# An antibody Fv against a Brevibacillus DUF2007 domain-containing protein

The surface covered by this binder was mostly helical: a patch of leucine and methionine side chains, bordered by polar and charged ones, on a DUF2007 domain-containing protein from Brevibacillus.

Target sequence: MDKSFYYSVDRSLVGQYRSMLELMKIPYVVETPVALLKDGANQVVIVFPNMPVKLYGMVRKLFKKDGLPYHK

Starting binder: VH: EVQLVESGGGLVKPGGSLRLSCAASGFTVSKYLMSWVRQTPEKRLEWVATIFTIHLFQYFPDSVQGRFTISRDNAKNSLYLQMNSLRAEDTAVYYCARYKRISGTIILASWGQGTTVTVSS VL: DIVMTQTPLSLSVTPGQPASISCKSSQSLERNNGVNYLNWYLQKPGQSPQLLIYLASKRASGVPDRFSGSGSGTDFTLKISRVEAEDVGVYYCLQDLQFPLTFGGGTKVEIK

In silico complex, binder last:
Amino acid sequence: MDKSFYYSVDRSLVGQYRSMLELMKIPYVVETPVALLKDGANQVVIVFPNMPVKLYGMVRKLFKKDGLPYHK
Amino acid sequence: EVQLVESGGGLVKPGGSLRLSCAASGFTVSKYLMSWVRQTPEKRLEWVATIFTIHLFQYFPDSVQGRFTISRDNAKNSLYLQMNSLRAEDTAVYYCARYKRISGTIILASWGQGTTVTVSS
Amino acid sequence: DIVMTQTPLSLSVTPGQPASISCKSSQSLERNNGVNYLNWYLQKPGQSPQLLIYLASKRASGVPDRFSGSGSGTDFTLKISRVEAEDVGVYYCLQDLQFPLTFGGGTKVEIK
Repeated sequence: MDKSFYYSVDRSLVGQYRSMLELMKIPYVVETPVALLKDGANQVVIVFPNMPVKLYGMVRKLFKKDGLPYHK
Repeated sequence: EVQLVESGGGLVKPGGSLRLSCAASGFTVSKYLMSWVRQTPEKRLEWVATIFTIHLFQYFPDSVQGRFTISRDNAKNSLYLQMNSLRAEDTAVYYCARYKRISGTIILASWGQGTTVTVSS
Repeated sequence: DIVMTQTPLSLSVTPGQPASISCKSSQSLERNNGVNYLNWYLQKPGQSPQLLIYLASKRASGVPDRFSGSGSGTDFTLKISRVEAEDVGVYYCLQDLQFPLTFGGGTKVEIK
């Protein structure tokens, strides 16, 4: 999977986000970057590939905001 | 143990309204994807509603869109189906159902025992 | 909408004999290099439906190994290698690839 954008979410909500994404058949991976652990130990990131505009619209609705660019 | 107990079914005239309840135990209703599925007198199964956990997104088939709403009451650990403008074709046994995550996929797995709605003059 | 067609509508089976149920979809249920979003349910007399098979071929917890699912794309089969009295009921396929979720019309299995 290419990695294009991400959202930070509370660790306690990851299971609920995973269930919704899997129901909608939206590809994703979950990561716990070292930098995020130092600054927000209760947070993880959900990372998404490039996707068609209609599918991104569904993801954007799910999180109620735009994703951040994934840079490594 | 996961349990789902539906209630609120009955006889109602066309154009009427009815609110179905689903009392859940063994899990927290607000943390799980939930659906209503109905079984017609002809024994066909029809999906009726799905409610999401975060931001409470709801999905419905065209046959009930605009007439039915699905909701939760977290304090009572319960799911509801509000049915308005009822029609004869809404006559069915209504099941509350919970999704389960298995092997990285989400499956409609646990079903209640159902509550019967009859829409008739 | 994805139309699901089950055949036969009913089966009358001698105990210990095999049974086979077909489910066909109007569109492919295959995604992600071989994942097929097709589930099977059994509704025993007087009970609510229970999950038997998910992702076309995977048995749910507690389901006996005499039940097997196969197929891909638009053609799916549920087989019972040796029918027992407790297997009586109505079998349904469900596509959960996309909304609206749609079920097959059901196949009633009886013991003869």

Target M20, L23, M24 and L62 formed the hydrophobic patch, with Q16, S19, E22, K25, K61 and K64 around it. Binder residues are labelled heavy-chain or light-chain and numbered sequentially along each chain, not by an antibody scheme. All structures, and all judgments that an edit raised, lowered or preserved binding, were computed rather than measured. Each design was built on and compared with the best so far, called the baseline.

## The flanks of the site

Light-chain Y37Q replaced a CDR-L1 tyrosine that rested against target K25. The edit was predicted to be neutral for binding and was not kept. Glutamine also reached K25, suggesting that this contact did not require a ring.

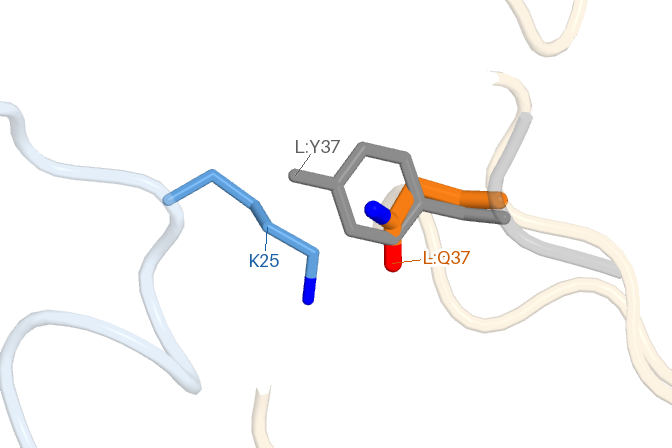
Light-chain Y37Q beside target K25, with the old side chain gray, the new one orange and the target blue. Only one of the repeated predictions is pictured each time, with dashes for its possible hydrogen bonds; the text counts only contacts that most of the models share.

Heavy-chain F57I changed a CDR-H2 phenylalanine lying against target K61 and L62. The prediction was a probable improvement, and this design became the baseline. Isoleucine touched the same residues, so its smaller, branched shape may simply have fitted them better.

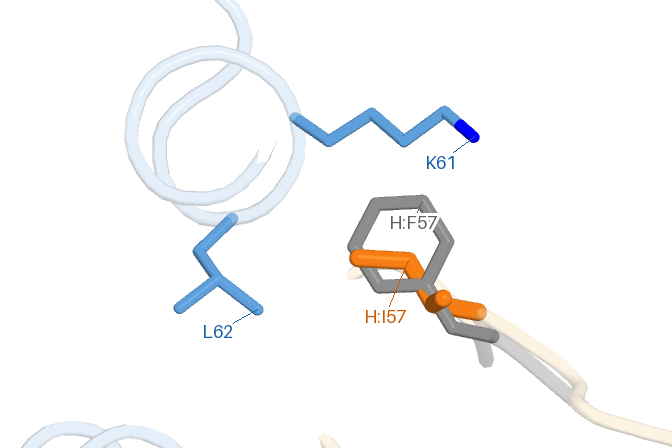
Heavy-chain F57I with target K61 and L62.

## CDR-H3 along the target helix

Heavy-chain G104Y and I106R came together. The glycine had grazed target E22, while the isoleucine lay across S19, E22 and L23. The pair was predicted to strongly disfavor binding and was dropped. The complex could not be modelled reliably; crowding was plausible, but neither edit could be blamed alone.

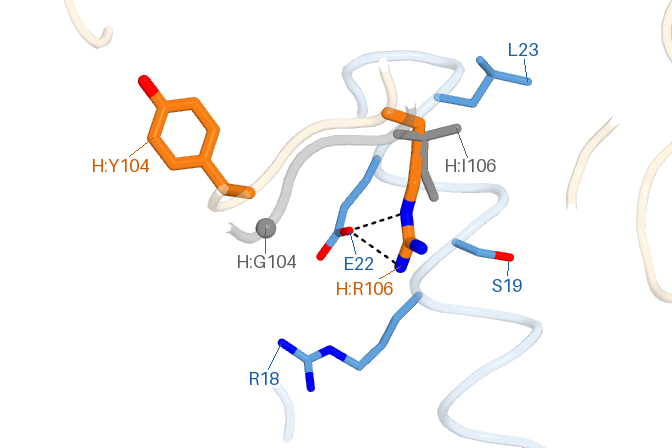
Heavy-chain G104Y and I106R with target R18, S19, E22 and L23.

Heavy-chain Y99W enlarged an aromatic residue touching target L23. Afterward, the binder was expected to hold the target more tightly than the baseline did, and the edit was carried forward. Tryptophan stayed on L23, and heavy-chain R101 gained contact with target S19. The broader ring probably covered the leucine better.

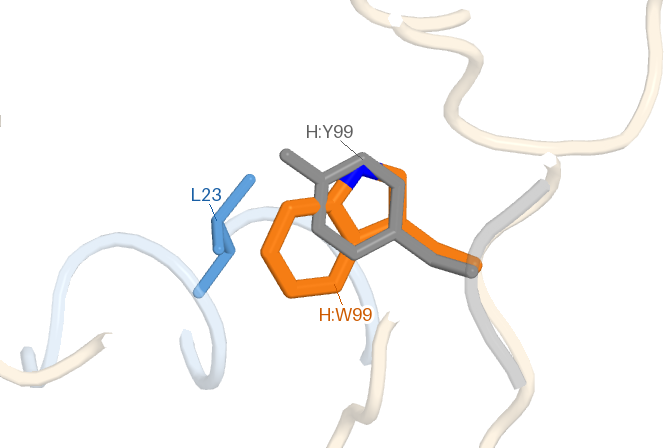
Heavy-chain Y99W with target L23.

Heavy-chain T105R replaced a threonine that only brushed target E22. In the predictions, this binder fell far short of the baseline and was discarded. Despite their opposite charges, arginine did not pair with E22, nor did it settle elsewhere on the target. Heavy-chain K31 and R101 lost contact with target Q16 and S19, respectively, hinting at a wider disturbance.

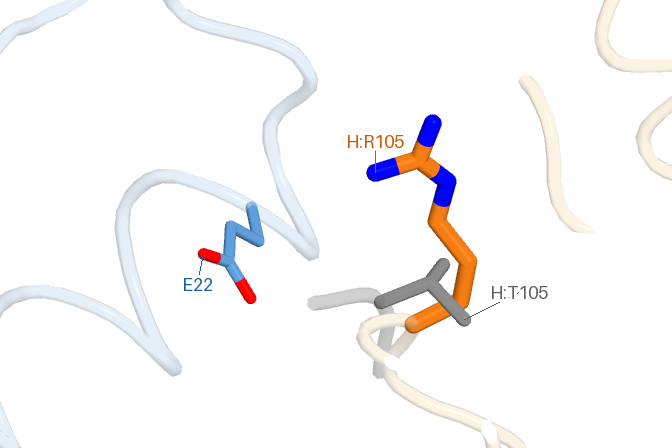
Heavy-chain T105R with target E22.

## The hydrophobic patch and its borders

Heavy-chain L33R changed a CDR-H1 leucine nestled against target S19, M20 and L23. Put simply, it was predicted to make the binder stick far less tightly, so leucine stayed. No dependable bound structure emerged. Burying a long, charged side chain against methionine and leucine would probably be costly.

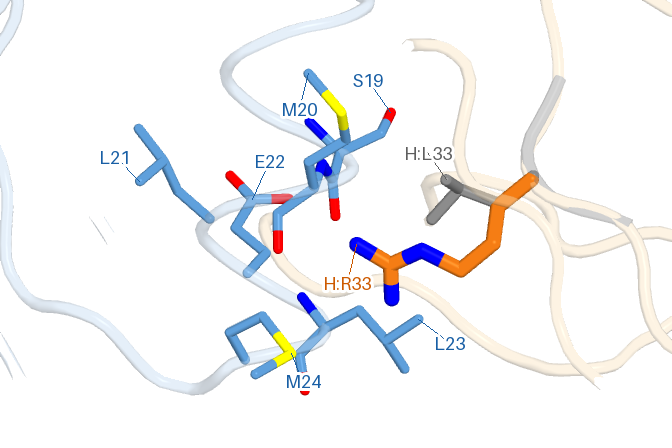
Heavy-chain L33R laid onto the earlier design's pose, near target S19, M20 and L23.

Heavy-chain T53L and H55Y altered CDR-H2, where threonine met target Q16 and histidine met F63 and K64. The computed verdict was destabilizing for binding, and neither was kept. Tyrosine added target L62, but leucine scarcely reached Q16. Heavy-chain F52 traded target L23 and M24 for Q16 and Y17, while target Q16 lost heavy-chain K31 and gained a backbone hydrogen bond with heavy-chain S30. Drifting off the hydrophobic patch may have outweighed the gains.

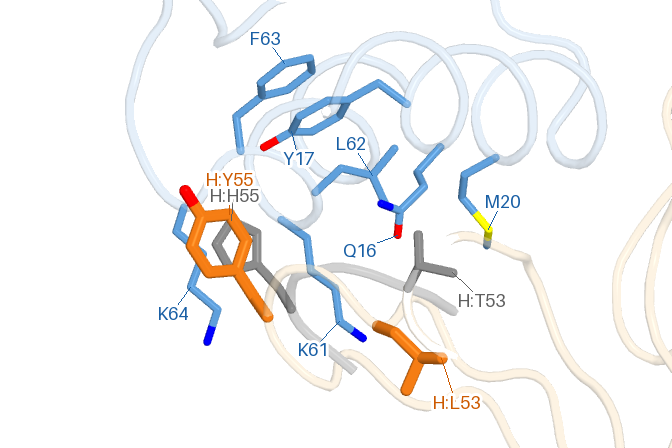
Heavy-chain T53L and H55Y with target Q16, L62, F63 and K64.

Heavy-chain I106Q was combined with light-chain F99Y in CDR-L3. The isoleucine had covered target S19, E22 and L23, and the phenylalanine L23 and M24. Modelling indicated a probable large impairment, leaving the baseline unchanged. The binder's placement was uncertain. Both edits brought polar groups toward L23, perhaps without replacing their hydrogen bonds to water.

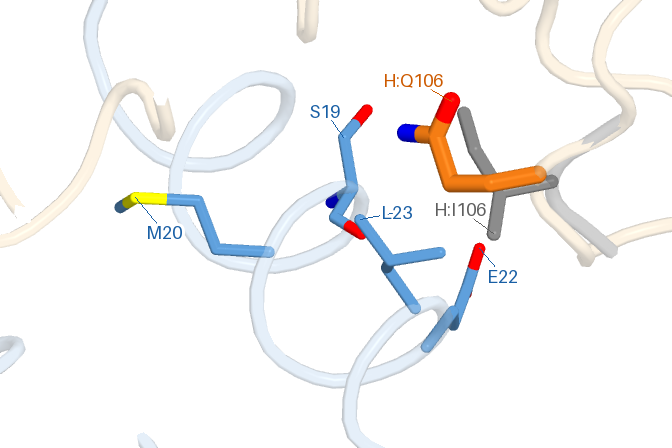
Heavy-chain I106Q laid onto the earlier design's pose, near target S19, E22 and L23.

Light-chain R31D reversed the charge of a CDR-L1 arginine that leaned on target K25 and hydrogen-bonded to its backbone. The edit strongly disfavored predicted binding and was set aside. No trustworthy pose was found. Aspartate might seem a natural partner for lysine, but it is short and cannot donate that hydrogen bond, which may have mattered more.

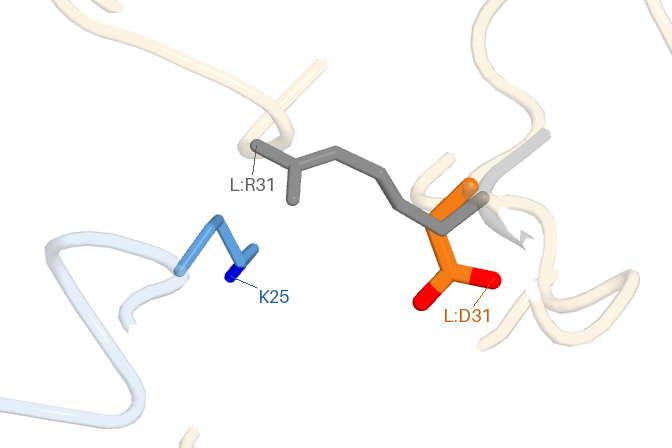
Light-chain R31D with target K25.

Heavy-chain F52I removed a CDR-H2 ring spanning target M20, L23, M24 and L62. The modelled binder held on far more loosely than the baseline, so phenylalanine remained. Isoleucine kept L62 but otherwise met Q16 and Y17, and heavy-chain I54 traded target M20 for L13. The ring apparently helped seat the loop on the patch.

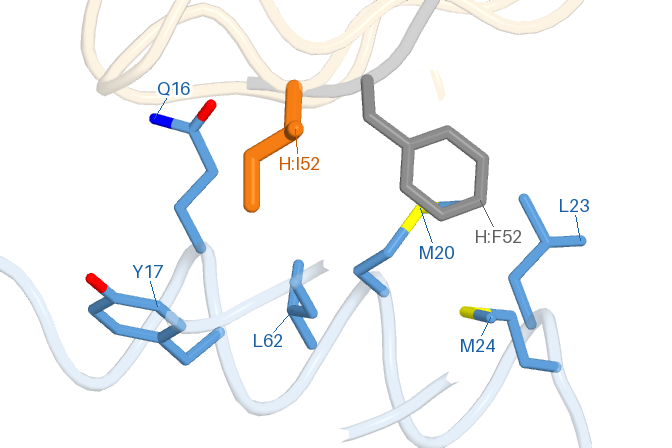
Heavy-chain F52I with target Q16, Y17, M20, L23, M24 and L62.

## Around target E22 and L23

Heavy-chain R101K changed a CDR-H3 arginine that lay against target R18, S19 and E22, forming a salt bridge with E22. This design was predicted to underperform the baseline and was not kept. Lysine retained the bridge and the nearby like charge of R18 but lost the packing, and heavy-chain I106 lost E22. Arginine's flat guanidinium group probably offered useful surface as well as charge.

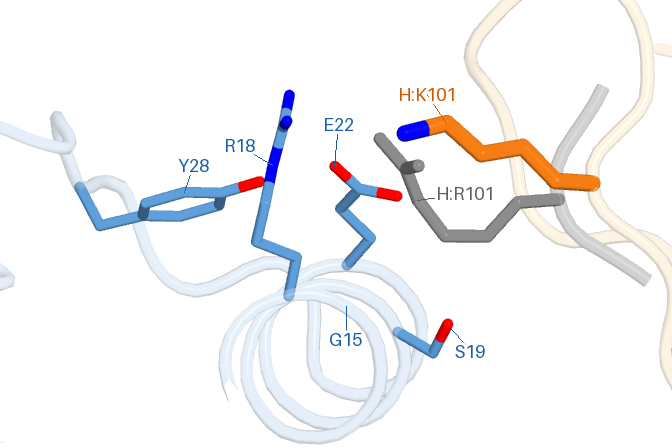
Heavy-chain R101K with target R18, S19 and E22.

Heavy-chain I106Y put a ring where isoleucine met target S19, E22 and L23. In short, the binder was expected to stick much less tightly, and the edit was dropped. It could not be placed with confidence, possibly because tyrosine was too bulky against the helix.

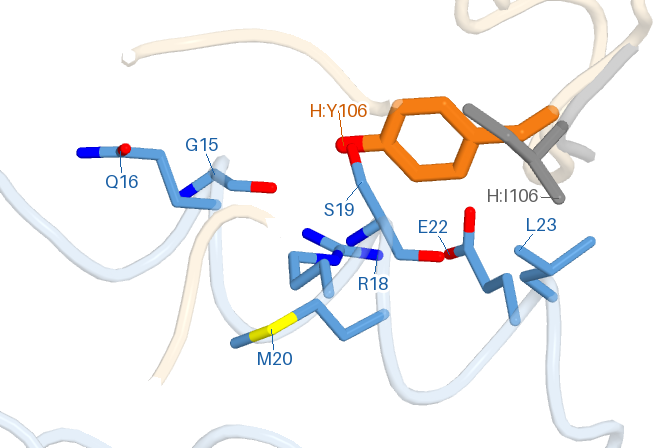
Heavy-chain I106Y laid onto the earlier design's pose, near target S19, E22 and L23.

Heavy-chain I106A instead shortened the side chain covering target S19, E22 and L23. It was computed to be strongly destabilizing for binding, and isoleucine stayed. Alanine reached E22 and L23 but not S19. Heavy-chain H55 also lost target F63, and light-chain R31 its hydrogen bond to target K25, suggesting that underfilling this spot unsettled both flanks.

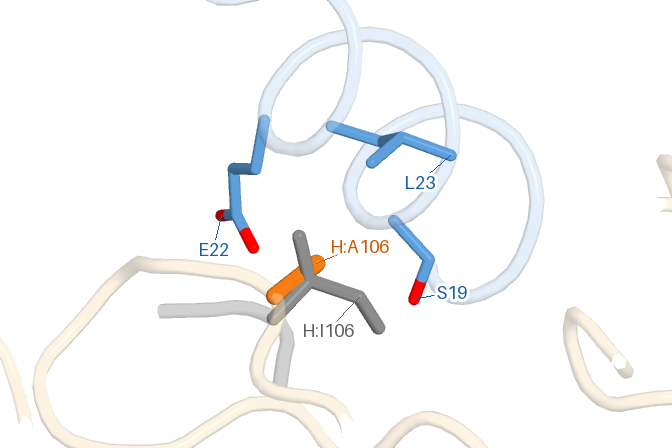
Heavy-chain I106A with target S19, E22 and L23.

Heavy-chain F52Y added a hydroxyl to the ring among target M20, L23, M24 and L62. A large impairment was predicted, and the baseline stood. No reliable complex was obtained; these nonpolar surroundings may have offered the hydroxyl neither room nor a partner.

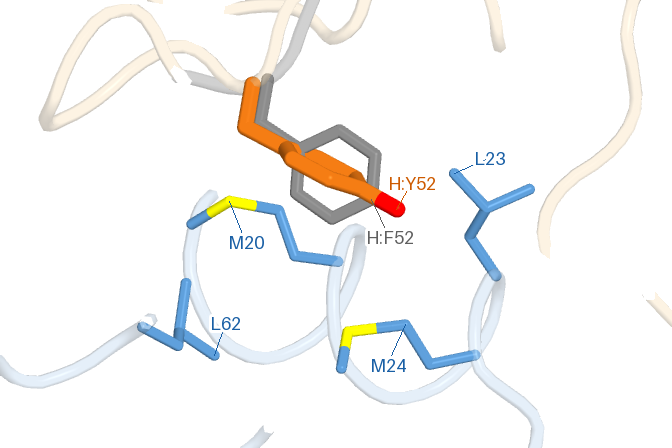
Heavy-chain F52Y with target M20, L23, M24 and L62.

Heavy-chain G104V and I106L changed the glycine skimming target E22 and the isoleucine on S19, E22 and L23. Together they strongly disfavored computed binding and were discarded. Valine still only skimmed E22, while leucine retained S19 alone. Isoleucine's branching may have mattered, although valine could also have restricted the loop's backbone.

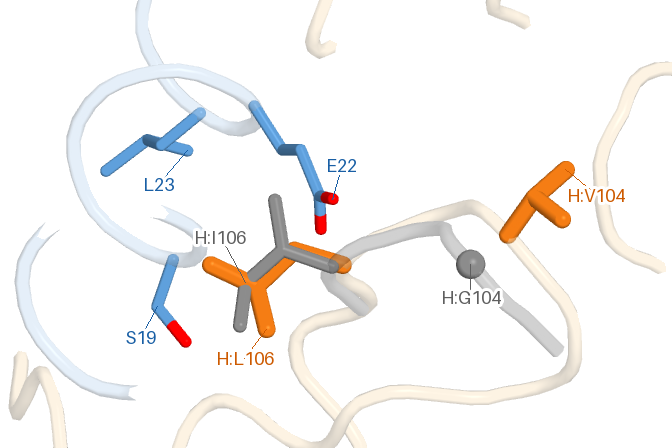
Heavy-chain G104V and I106L with target S19, E22 and L23.

Heavy-chain W99L and G104R replaced the tryptophan on target L23 and the glycine near E22. The predicted grip was looser than the baseline's, so neither was retained. Leucine hardly reached L23, the new arginine only grazed E22, and heavy-chain R101 lost its salt bridge to E22. Lost packing and lost charge pairing could both have contributed.

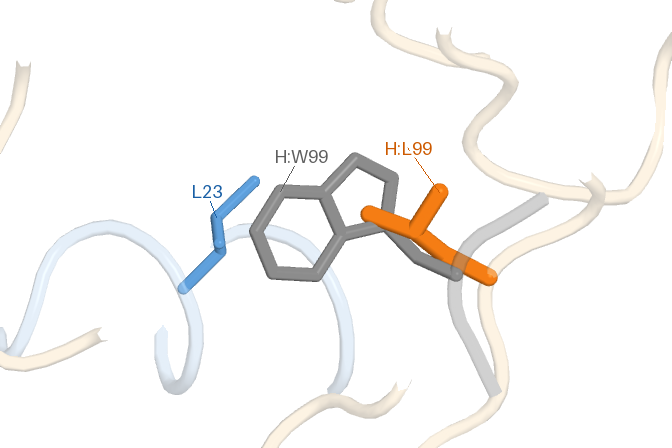
Heavy-chain W99L with target L23.

## CDR-H1 and CDR-H2 against the helix

Heavy-chain T50S removed a methyl group from a CDR-H2 threonine in marginal contact with target L23. The design performed far below the baseline in the predictions and was dropped. Serine made no lasting target contact, and heavy-chain F52 shifted from target L23 and M24 toward Q16 and Y17. Threonine may therefore have worked indirectly, by supporting that ring.

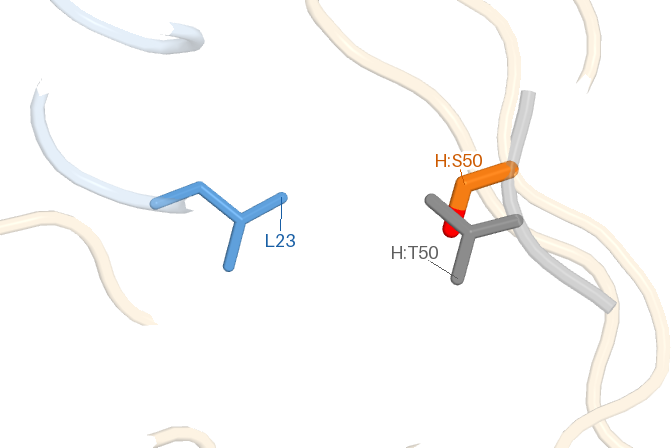
Heavy-chain T50S with target L23.

Heavy-chain L33I and T53P changed the leucine on target S19, M20 and L23 and the threonine on Q16. Put simply, the pair was predicted to make the binder stick more tightly, and both entered the baseline. Isoleucine kept leucine's partners and proline touched M20 as well as Q16, though heavy-chain K31 lost Q16. Proline may have stiffened the loop while adding nonpolar contact, but neither edit was tested alone.

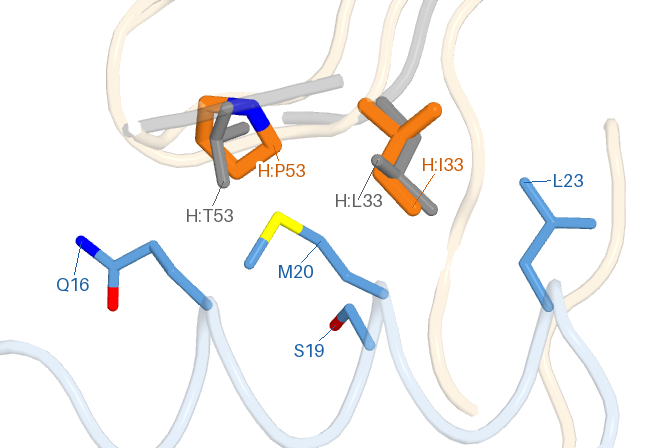
Heavy-chain L33I and T53P with target Q16, S19, M20 and L23.

## The whole interface

The best design carried heavy-chain L33I, T53P, F57I and Y99W. It was predicted to bind far better than the start, with a confidently modelled interface.

Final binder: VH: EVQLVESGGGLVKPGGSLRLSCAASGFTVSKYIMSWVRQTPEKRLEWVATIFPIHLIQYFPDSVQGRFTISRDNAKNSLYLQMNSLRAEDTAVYYCARWKRISGTIILASWGQGTTVTVSS VL: DIVMTQTPLSLSVTPGQPASISCKSSQSLERNNGVNYLNWYLQKPGQSPQLLIYLASKRASGVPDRFSGSGSGTDFTLKISRVEAEDVGVYYCLQDLQFPLTFGGGTKVEIK

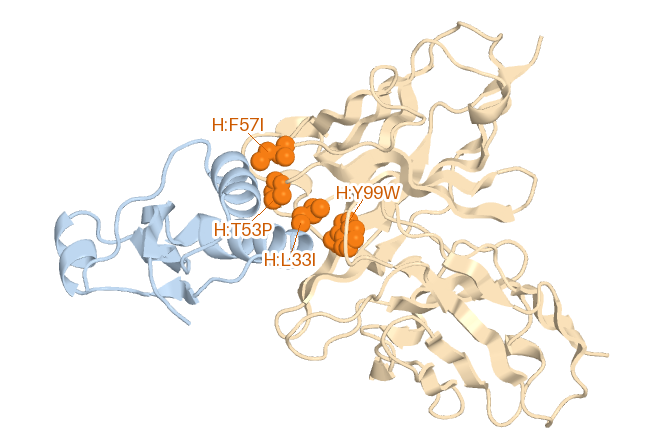
The final complex, with the target pale blue, the binder pale orange and side chains differing from the start as orange spheres.

The predictions favored closely fitted nonpolar cover over target M20, L23, M24 and L62. On the heavy chain, that meant phenylalanine at 52, tryptophan at 99, isoleucine at 57 and 106, and isoleucine at 33 together with proline at 53, with threonine at 50 as a likely support. At the border, they favored arginine both at heavy-chain 101, facing target E22, and at light-chain 31, near target K25, while light-chain 37 accepted tyrosine or glutamine.

They disfavored charged or polar additions over the patch, arginine at heavy-chain 105, and resizing heavy-chain I106. Heavy-chain G104 seemed safest left alone, though it was only edited in pairs. Even a hydroxyl added at heavy-chain 52 or a methyl removed at heavy-chain 50 carried a large predicted cost.